# Designing a minibinder against Trichuris 14 kDa phosphohistidine phosphatase

The target is the 14 kDa phosphohistidine phosphatase of Trichuris, or possibly one domain of it. Its binding site combines tyrosine-rich loops with acidic residues on a helix and basic residues on strands.

Target sequence: MNKCSLLFSETAMDSVPNVVIDEGTFKYVIVEITDGKSKKSIVRGFRACEYHDDILEEIKPDLLEKKLSFKCTGGGRIYHDSLQKKIEVYGYSQAYGKADHELAVKKLSECFPGYSVSVRQGDHY

Starting binder, 64 residues: NLIRRILERIVEILEEEMRRILREVERVKARGPTEEVEREPDRIHARYVEVKNLAEEIERILAQ

A model of the two together, with the target as the first chain:
């Protein structure tokens, strides 16, 4: 499990990493979180989660403990190969719709410097 | 009161539907490999998510 930019935090919002993803191929979601004053989007994807909703159930306890509201803004899949330093995002969630893959690419690129991060071309599920 | 009792009954019905949908997901997954193997279970599971979200909203109302 890779965590990006876990800095010493001044707020509950700051303590939530921008990206947490596994290695391999798995479903992912973009989640918008808010403390009522500000918002940010985070990227989450885990090999153990069979459905996009499973990812939300996995992260929900921590977000609720931090008193953060959240909304899934879409999902898809990530292919992550750390040996090739390659990440591809694609697809969509049946339950939550197609994620803003360009936003995911931006956040993943920031967390994985030197990687080839892109939206997979073609009609992939 | 009557409204509370109606909402509790609705939650019970939704929970039974959730169980039925999960059984349907398992039956579809057991059919074997086709191009639709991942897409069809995911499509059916999305219905489960819709029902679950509704049940959770009603439970939030009941907790007020």
């Amino acid at each position: 499990m890779n965590k990006c930019s876990l800095l010493f935090s001044e707020t509950a919002m700051d303590s939530v990493p921008n990206v947490v993803i596994d290695e391999g191929t798995f479903k992912y979601v973009i989640v918008e979180i808010t403390d009522g004053k500000s918002k940010k989007s985070i990227v989450r994807g885990f090999r153990a989660c069979e459905y996009h909703d499973d990812i939300l159930e996995e992260i929900k306890p921590d977000l609720l403990e931090k008193k953060l509201s959240f909304k899934c803004t879409g999902g898809g899949r990530i292919y992550h190969d750390s040996l090739q330093k390659k990440i591809e995002v694609y697809g969509y969630s049946q339950a939550y719709g197609k994620a803003d893959h360009e936003l995911a690419v931006k956040k993943l690129s920031e967390c994985f410097p030197g990687y080839s991060v892109s939206v997979r071309q073609g009609d992939h599920y | 009161n009557l409204i509370r009792r109606i909402l509790e009954r609705i939650v019970e019905i939704l929970e039974e539907e959730m169980r039925r949908i999960l059984r349907e997901v398992e039956r579809v997954k057991a059919r074997g490999p086709t191009e639709e193997v991942e897409r069809e279970p995911d499509r059916i599971h999305a219905r489960y998510v819709e029902v679950k979200n509704l049940a959770e909203e009603i439970e939030r109302i009941l907790a007020q």

The binder engages mainly through its second helix, with Lys29 contributing from the first. All structures and outcomes here are computed, with the effect of each change inferred from a modelled interface rather than measured. Each mutant is built from and compared with the reference, the best design up to that point.

## 1. Positions 25 and 52

With alanine in place of Val25 and methionine in place of Lys52, predicted affinity decreases sharply. In the reference, first-helix Val25 only grazes target Tyr51, while Lys52 forms salt bridges with target Asp53 and Glu57. Losing that positive charge is a plausible cause, but the mutant cannot be placed reliably on the target. The starting design remains the reference.

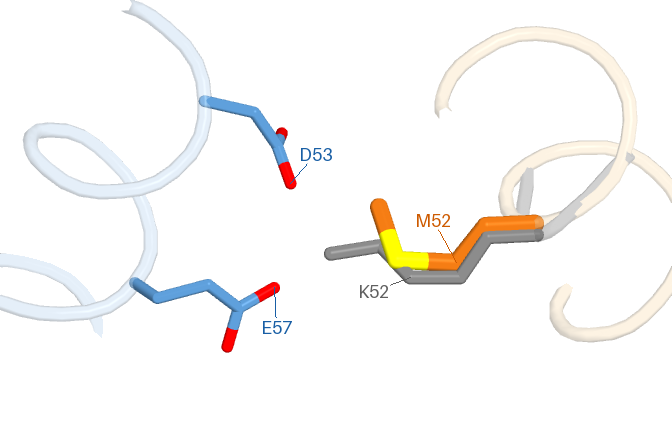
Methionine (orange) in place of Lys52 (gray), overlaid on the reference pose, with target Asp53 and Glu57 (blue). The close-ups each come from a single predicted structure, whose polar contacts are dashed; the description keeps to bonds found in a majority of the models.

## 2. Positions 39 and 56

Tyrosine in place of Arg39, with arginine in place of Glu56, is predicted to improve binding. Like the arginine it replaces, Tyr39 rests against target Tyr125, and it adds packing and a backbone hydrogen bond with target Gln94. Farther along the second helix, Arg56 has no steady partner in this model, but it removes a negative charge beside target Glu57. Either change could explain the gain, and both are carried forward.

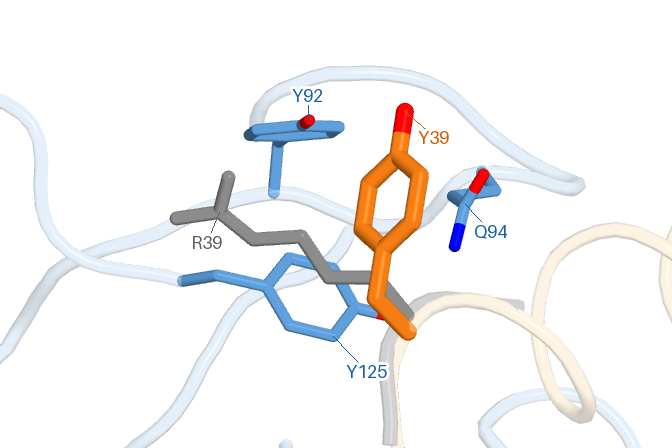
Tyrosine in place of Arg39, with target Tyr92, Gln94 and Tyr125.

## 3. Positions 29, 43, 46 and 52

This mutant has arginine in place of Lys29, histidine in place of Arg43, aspartate in place of Ala46 and glutamate in place of Lys52, and its predicted affinity decreases greatly. In the reference, Lys29 pairs with target Glu50, Arg43 brushes target Gln94, and Ala46 sits against target Gln94 and Ala95. Glu52 would face the target acids that lysine attracts, so repulsion may contribute, although no dependable pose shows it. The reference stands.

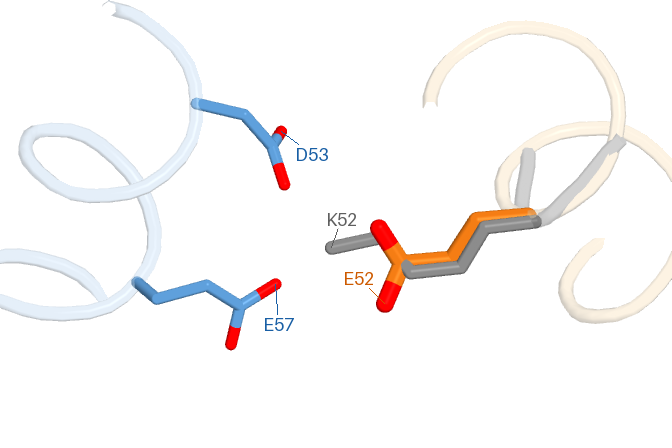
Glutamate in place of Lys52, overlaid on the reference pose, with target Asp53 and Glu57.

## 4. Positions 39 and 49

Methionine in place of Tyr39 and phenylalanine in place of Val49 are predicted to impair binding severely. Val49 nestles among target Asp53, Ala95 and Tyr96, where a phenyl ring may not fit, and flexible methionine may replace tyrosine poorly against target Gln94 and Tyr125. The mutant's placement is too uncertain to check either idea, and neither change is kept.

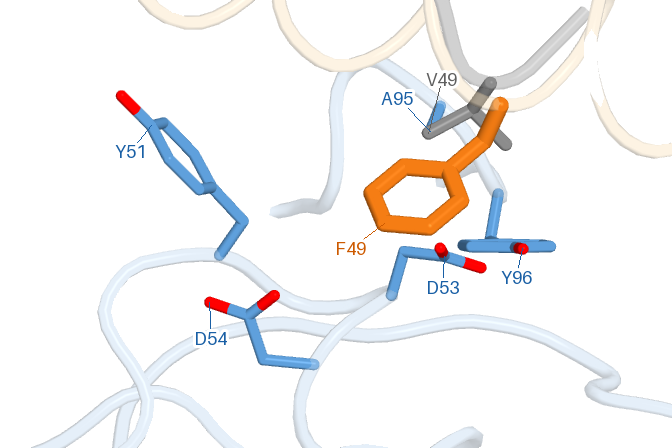
Phenylalanine in place of Val49, overlaid on the reference pose, with target Asp53, Ala95 and Tyr96.

## 5. Positions 39, 42, 49 and 52

With leucine in place of Tyr39, methionine in place of Asp42, asparagine in place of Val49 and tyrosine in place of Lys52, predicted affinity decreases steeply. The binder adopts a different pose, in which Leu39 and Met42 lack stable contacts. Asn49 meets target Lys71, while Tyr52 hydrogen-bonds to target Glu32 and lies against Ser69, Phe70 and Lys71. Removing the salt bridges of Asp42 (to target Lys27) and Lys52 may release the helix from its original site. The mutant is dropped.

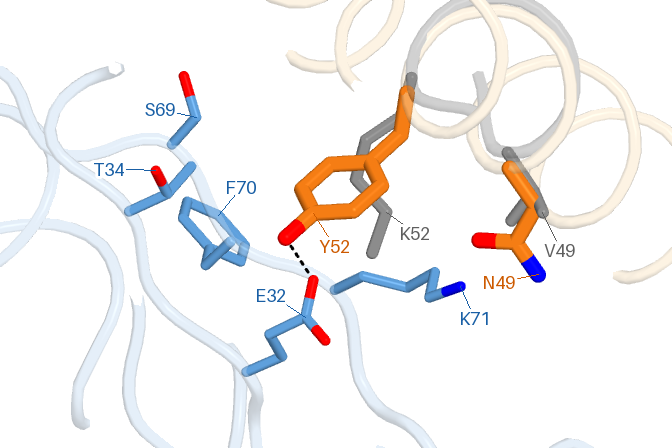
Tyrosine in place of Lys52 and asparagine in place of Val49, with the old binder overlaid on the new pose beside target Glu32, Ser69, Phe70 and Lys71.

## 6. Positions 25 and 52

Isoleucine in place of Val25, alongside methionine in place of Lys52, is predicted to impair binding greatly. No reliable pose emerges, and the reference is retained. Met52 fares badly whether residue 25 shrinks or grows, which suggests that the lost pairing with target Asp53 and Glu57 matters, though neither mutant isolates it.

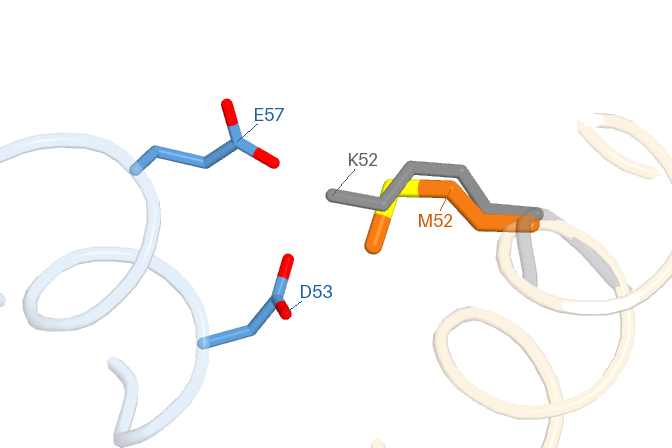
Methionine in place of Lys52, superimposed on the reference pose beside target Asp53 and Glu57.

## 7. Positions 15, 16, 50 and 53

This mutant has lysine in place of Glu15, alanine in place of Glu16, lysine in place of the binder's Glu50 and histidine in place of Asn53, and predicted affinity increases. Where Asn53 hardly reaches target Tyr96, His53 packs against it and forms a hydrogen bond, as suits a polar ring. The other positions have no lasting target contact before or after. His53 is the most visible explanation, but the removal of negative charge could also help. All four changes enter the reference.

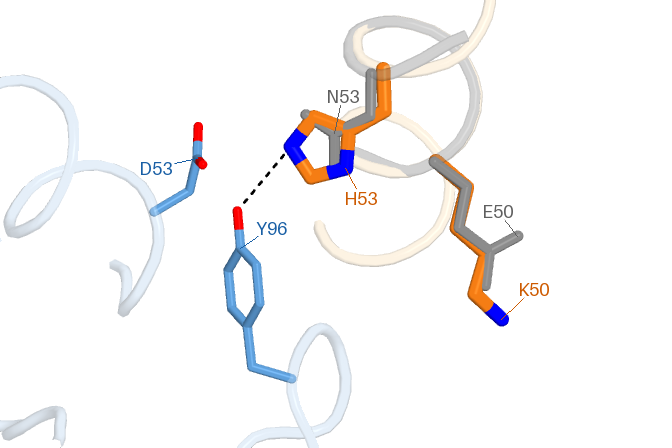
Histidine in place of Asn53 and lysine in place of binder Glu50, with target Asp53 and Tyr96.

## 8. Positions 34 and 41

Serine in place of Thr34 and alanine in place of Pro41 are predicted to improve binding. Their own contacts do not explain this: before and after, loop residue 34 has no steady partner and residue 41 only skims target Tyr51. Nearby, however, binder Tyr39 gains a hydrogen bond to target Tyr92. Proline constrains the backbone, so replacing it may let the second helix settle differently. This mutant becomes the reference.

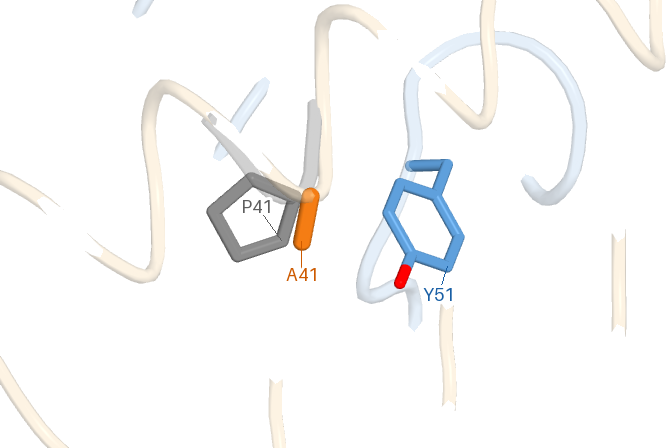
Alanine in place of Pro41, with target Tyr51.

## 9. Positions 29 and 46

With arginine in place of Lys29 and glycine in place of Ala46, predicted affinity decreases. Arg29 keeps the salt bridge to target Glu50, packs against it and adds a hydrogen bond to target Tyr51. Gly46, however, loses alanine's packing against target Gln94 and Ala95, and binder Glu38 loses its salt bridge to target Arg77. Glycine's missing methyl group and low helix propensity may outweigh the new contacts. Neither change is adopted.

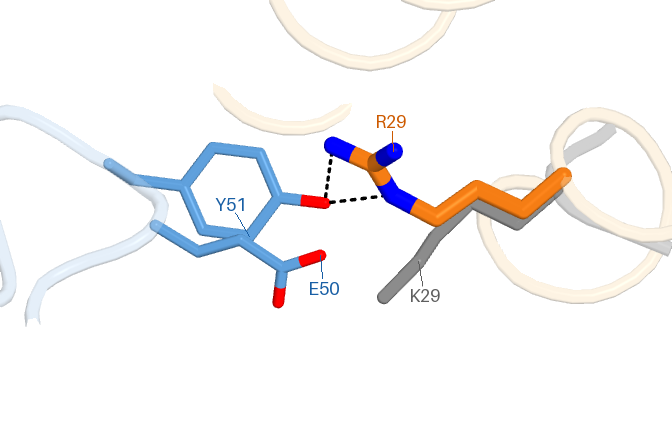
Arginine in place of Lys29, with target Glu50 and Tyr51.

## 10. Positions 42 and 53

Tyrosine in place of Asp42, with isoleucine in place of His53, is predicted to impair binding severely. Tyr42 packs broadly and hydrogen-bonds to the backbone of target Tyr92 and Gln94, but gives up the salt bridge to target Lys27. Ile53 touches target Tyr96 without a hydrogen bond. Binder Glu38 also loses its salt bridge and Tyr39 its hydrogen bonds, perhaps because the new ring displaces them. The reference is unchanged.

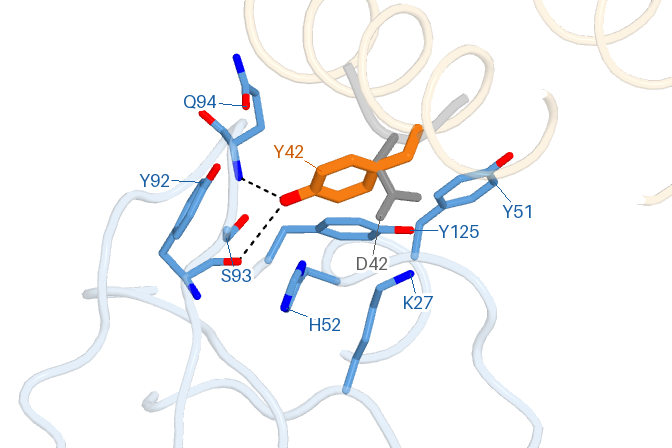
Tyrosine in place of Asp42, with target Lys27, Tyr51, Tyr92, Gln94 and Tyr125.

## 11. Positions 38 and 49

Given lysine in place of Glu38 and tyrosine in place of Val49, predicted affinity decreases sharply. Positively charged Lys38 cannot pair with target Arg77. Tyr49 hydrogen-bonds to target Tyr96 but leaves Ala95, and binder His53 loses its hold on Tyr96. Both charge reversal and crowding may contribute, and the mutant is set aside.

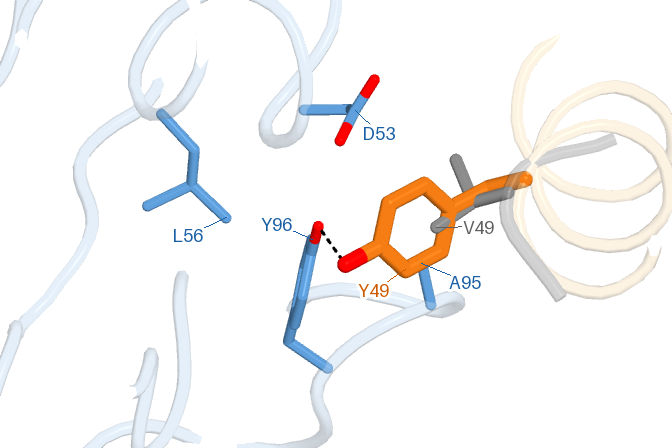
Tyrosine in place of Val49, with target Asp53, Ala95 and Tyr96.

## 12. Positions 42 and 46

Glutamate in place of both Asp42 and Ala46 is predicted to impair binding greatly. Each keeps its predecessor's contacts, and only the packing of binder Val49 against target Ala95 disappears, which hardly explains so large an effect. Longer charged side chains may be costly to accommodate here. The reference stays.

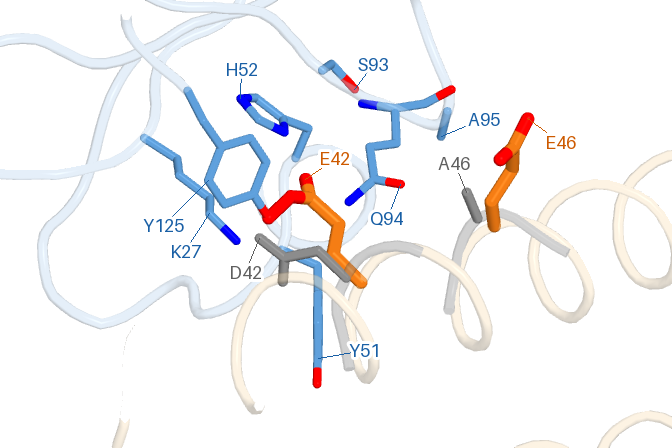
Glutamate in place of Asp42 and Ala46, with target Lys27, Tyr51, Gln94, Ala95 and Tyr125.

## 13. Positions 42 and 45

With tryptophan in place of Asp42 and valine in place of His45, predicted affinity decreases steeply. Both original residues lean on target Tyr51, and Asp42 also bonds with target Lys27 and Tyr125. A bulky, neutral indole probably suits that polar spot poorly, and valine may fall short of Tyr51. The mutant has no trustworthy pose and is not kept.

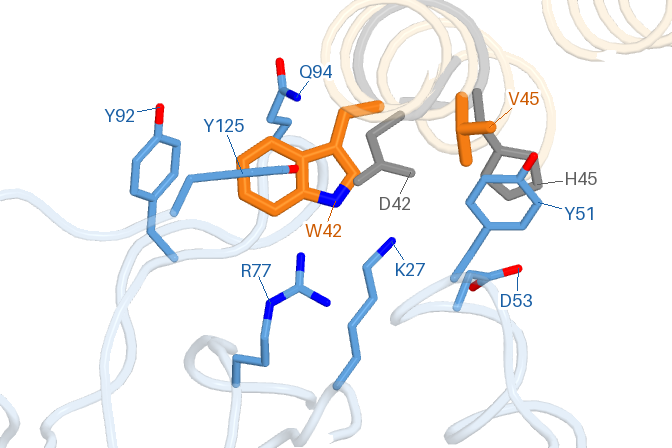
Tryptophan in place of Asp42 and valine in place of His45, overlaid on the reference pose, with target Lys27, Tyr51 and Tyr125.

## 14. Positions 38 and 52

Aspartate in place of Glu38 and glutamate in place of Lys52 are predicted to impair binding severely. The shorter Asp38 scarcely reaches target Arg77, while Glu52 puts a negative charge beside target Asp53 and Glu57. Lost attraction and new repulsion probably add up, and both changes are discarded.

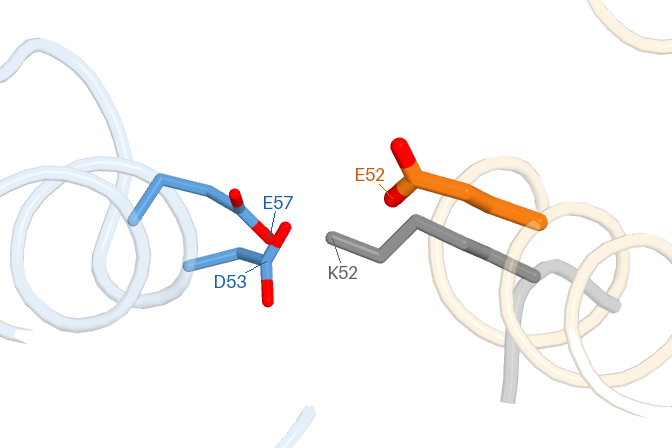
Glutamate in place of Lys52, with target Asp53 and Glu57.

## 15. Positions 38 and 52

With histidine in place of Glu38 and leucine in place of Lys52, predicted affinity decreases. His38 finds no steady partner and Leu52 only brushes target Asp53, so the salt bridges at these positions vanish. The penalty is smaller than in the previous mutant, possibly because leucine does not repel the target's acids. The reference holds.

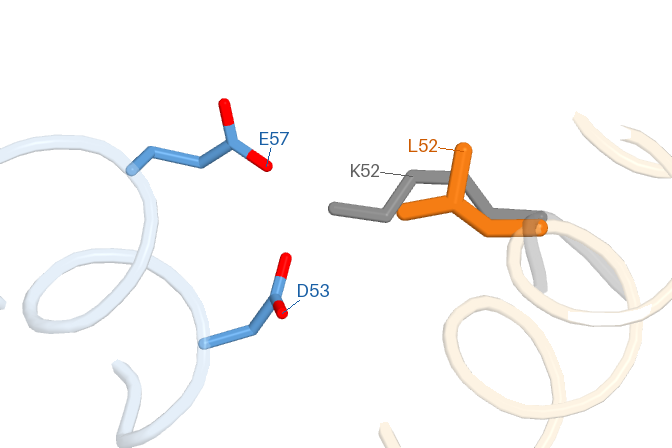
Leucine in place of Lys52, with target Asp53 and Glu57.

## 16. Positions 53 and 56

Tryptophan in place of His53 and isoleucine in place of Arg56 leave predicted affinity about the same. Trp53 preserves the hydrogen bond to target Tyr96, though not the packing. In the current reference, Arg56 pairs with target Glu57 but also lies near positive Lys60, so Ile56, which engages neither, may shed attraction and repulsion together. The changes are not carried forward.

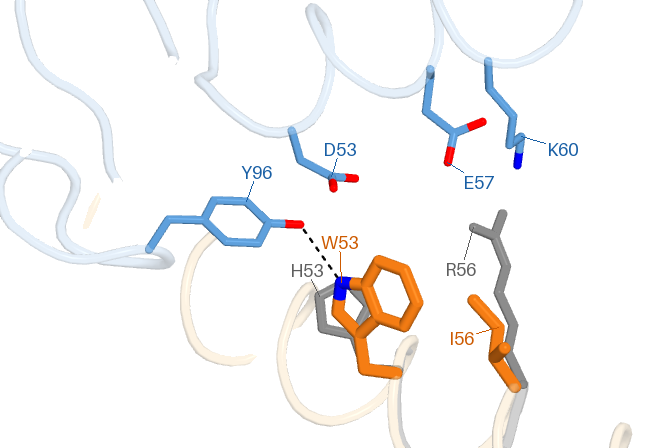
Tryptophan in place of His53 and isoleucine in place of Arg56, with target Glu57, Lys60 and Tyr96.

## What the target wants from a binder

The best design overall is mutant 8, which includes the changes of mutants 2 and 7 and is predicted to bind far better than the start.

Final sequence: NLIRRILERIVEILKAEMRRILREVERVKARGPSEEVEYEADRIHARYVKVKHLAREIERILAQ

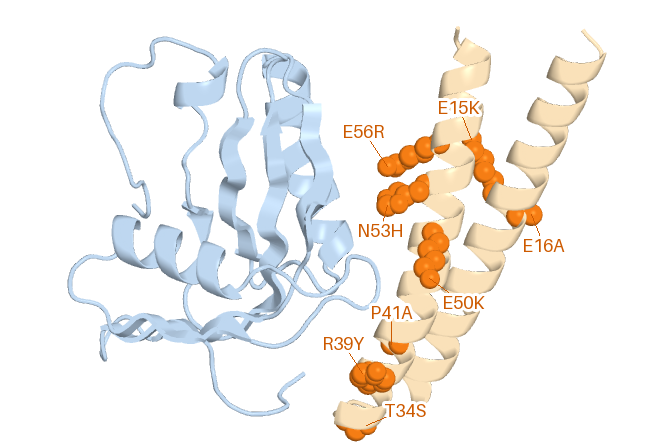
The final complex, with the target pale blue, the binder pale orange and side chains that differ from the start as orange spheres.

The predictions favor a binder whose charges complement the site: Glu38 for target Arg77, Asp42 for target Lys27, Lys52 for target Asp53 and Glu57, and Lys29 for target Glu50. In the middle of the interface they favor compact Ala46 and Val49 against the target loop from Gln94 to Tyr96, with His45 on target Tyr51. Rings that can hydrogen-bond appear to suit binder positions 39 and 53, while position 56 accepts arginine or isoleucine.

The predictions disfavor neutral or acidic residues at binder position 52, larger residues at 42, aromatic rings at 49, glycine or acids at 46, and loss of glutamate's reach or charge at 38. Every mutant combines changes, so these preferences for individual positions remain inferences.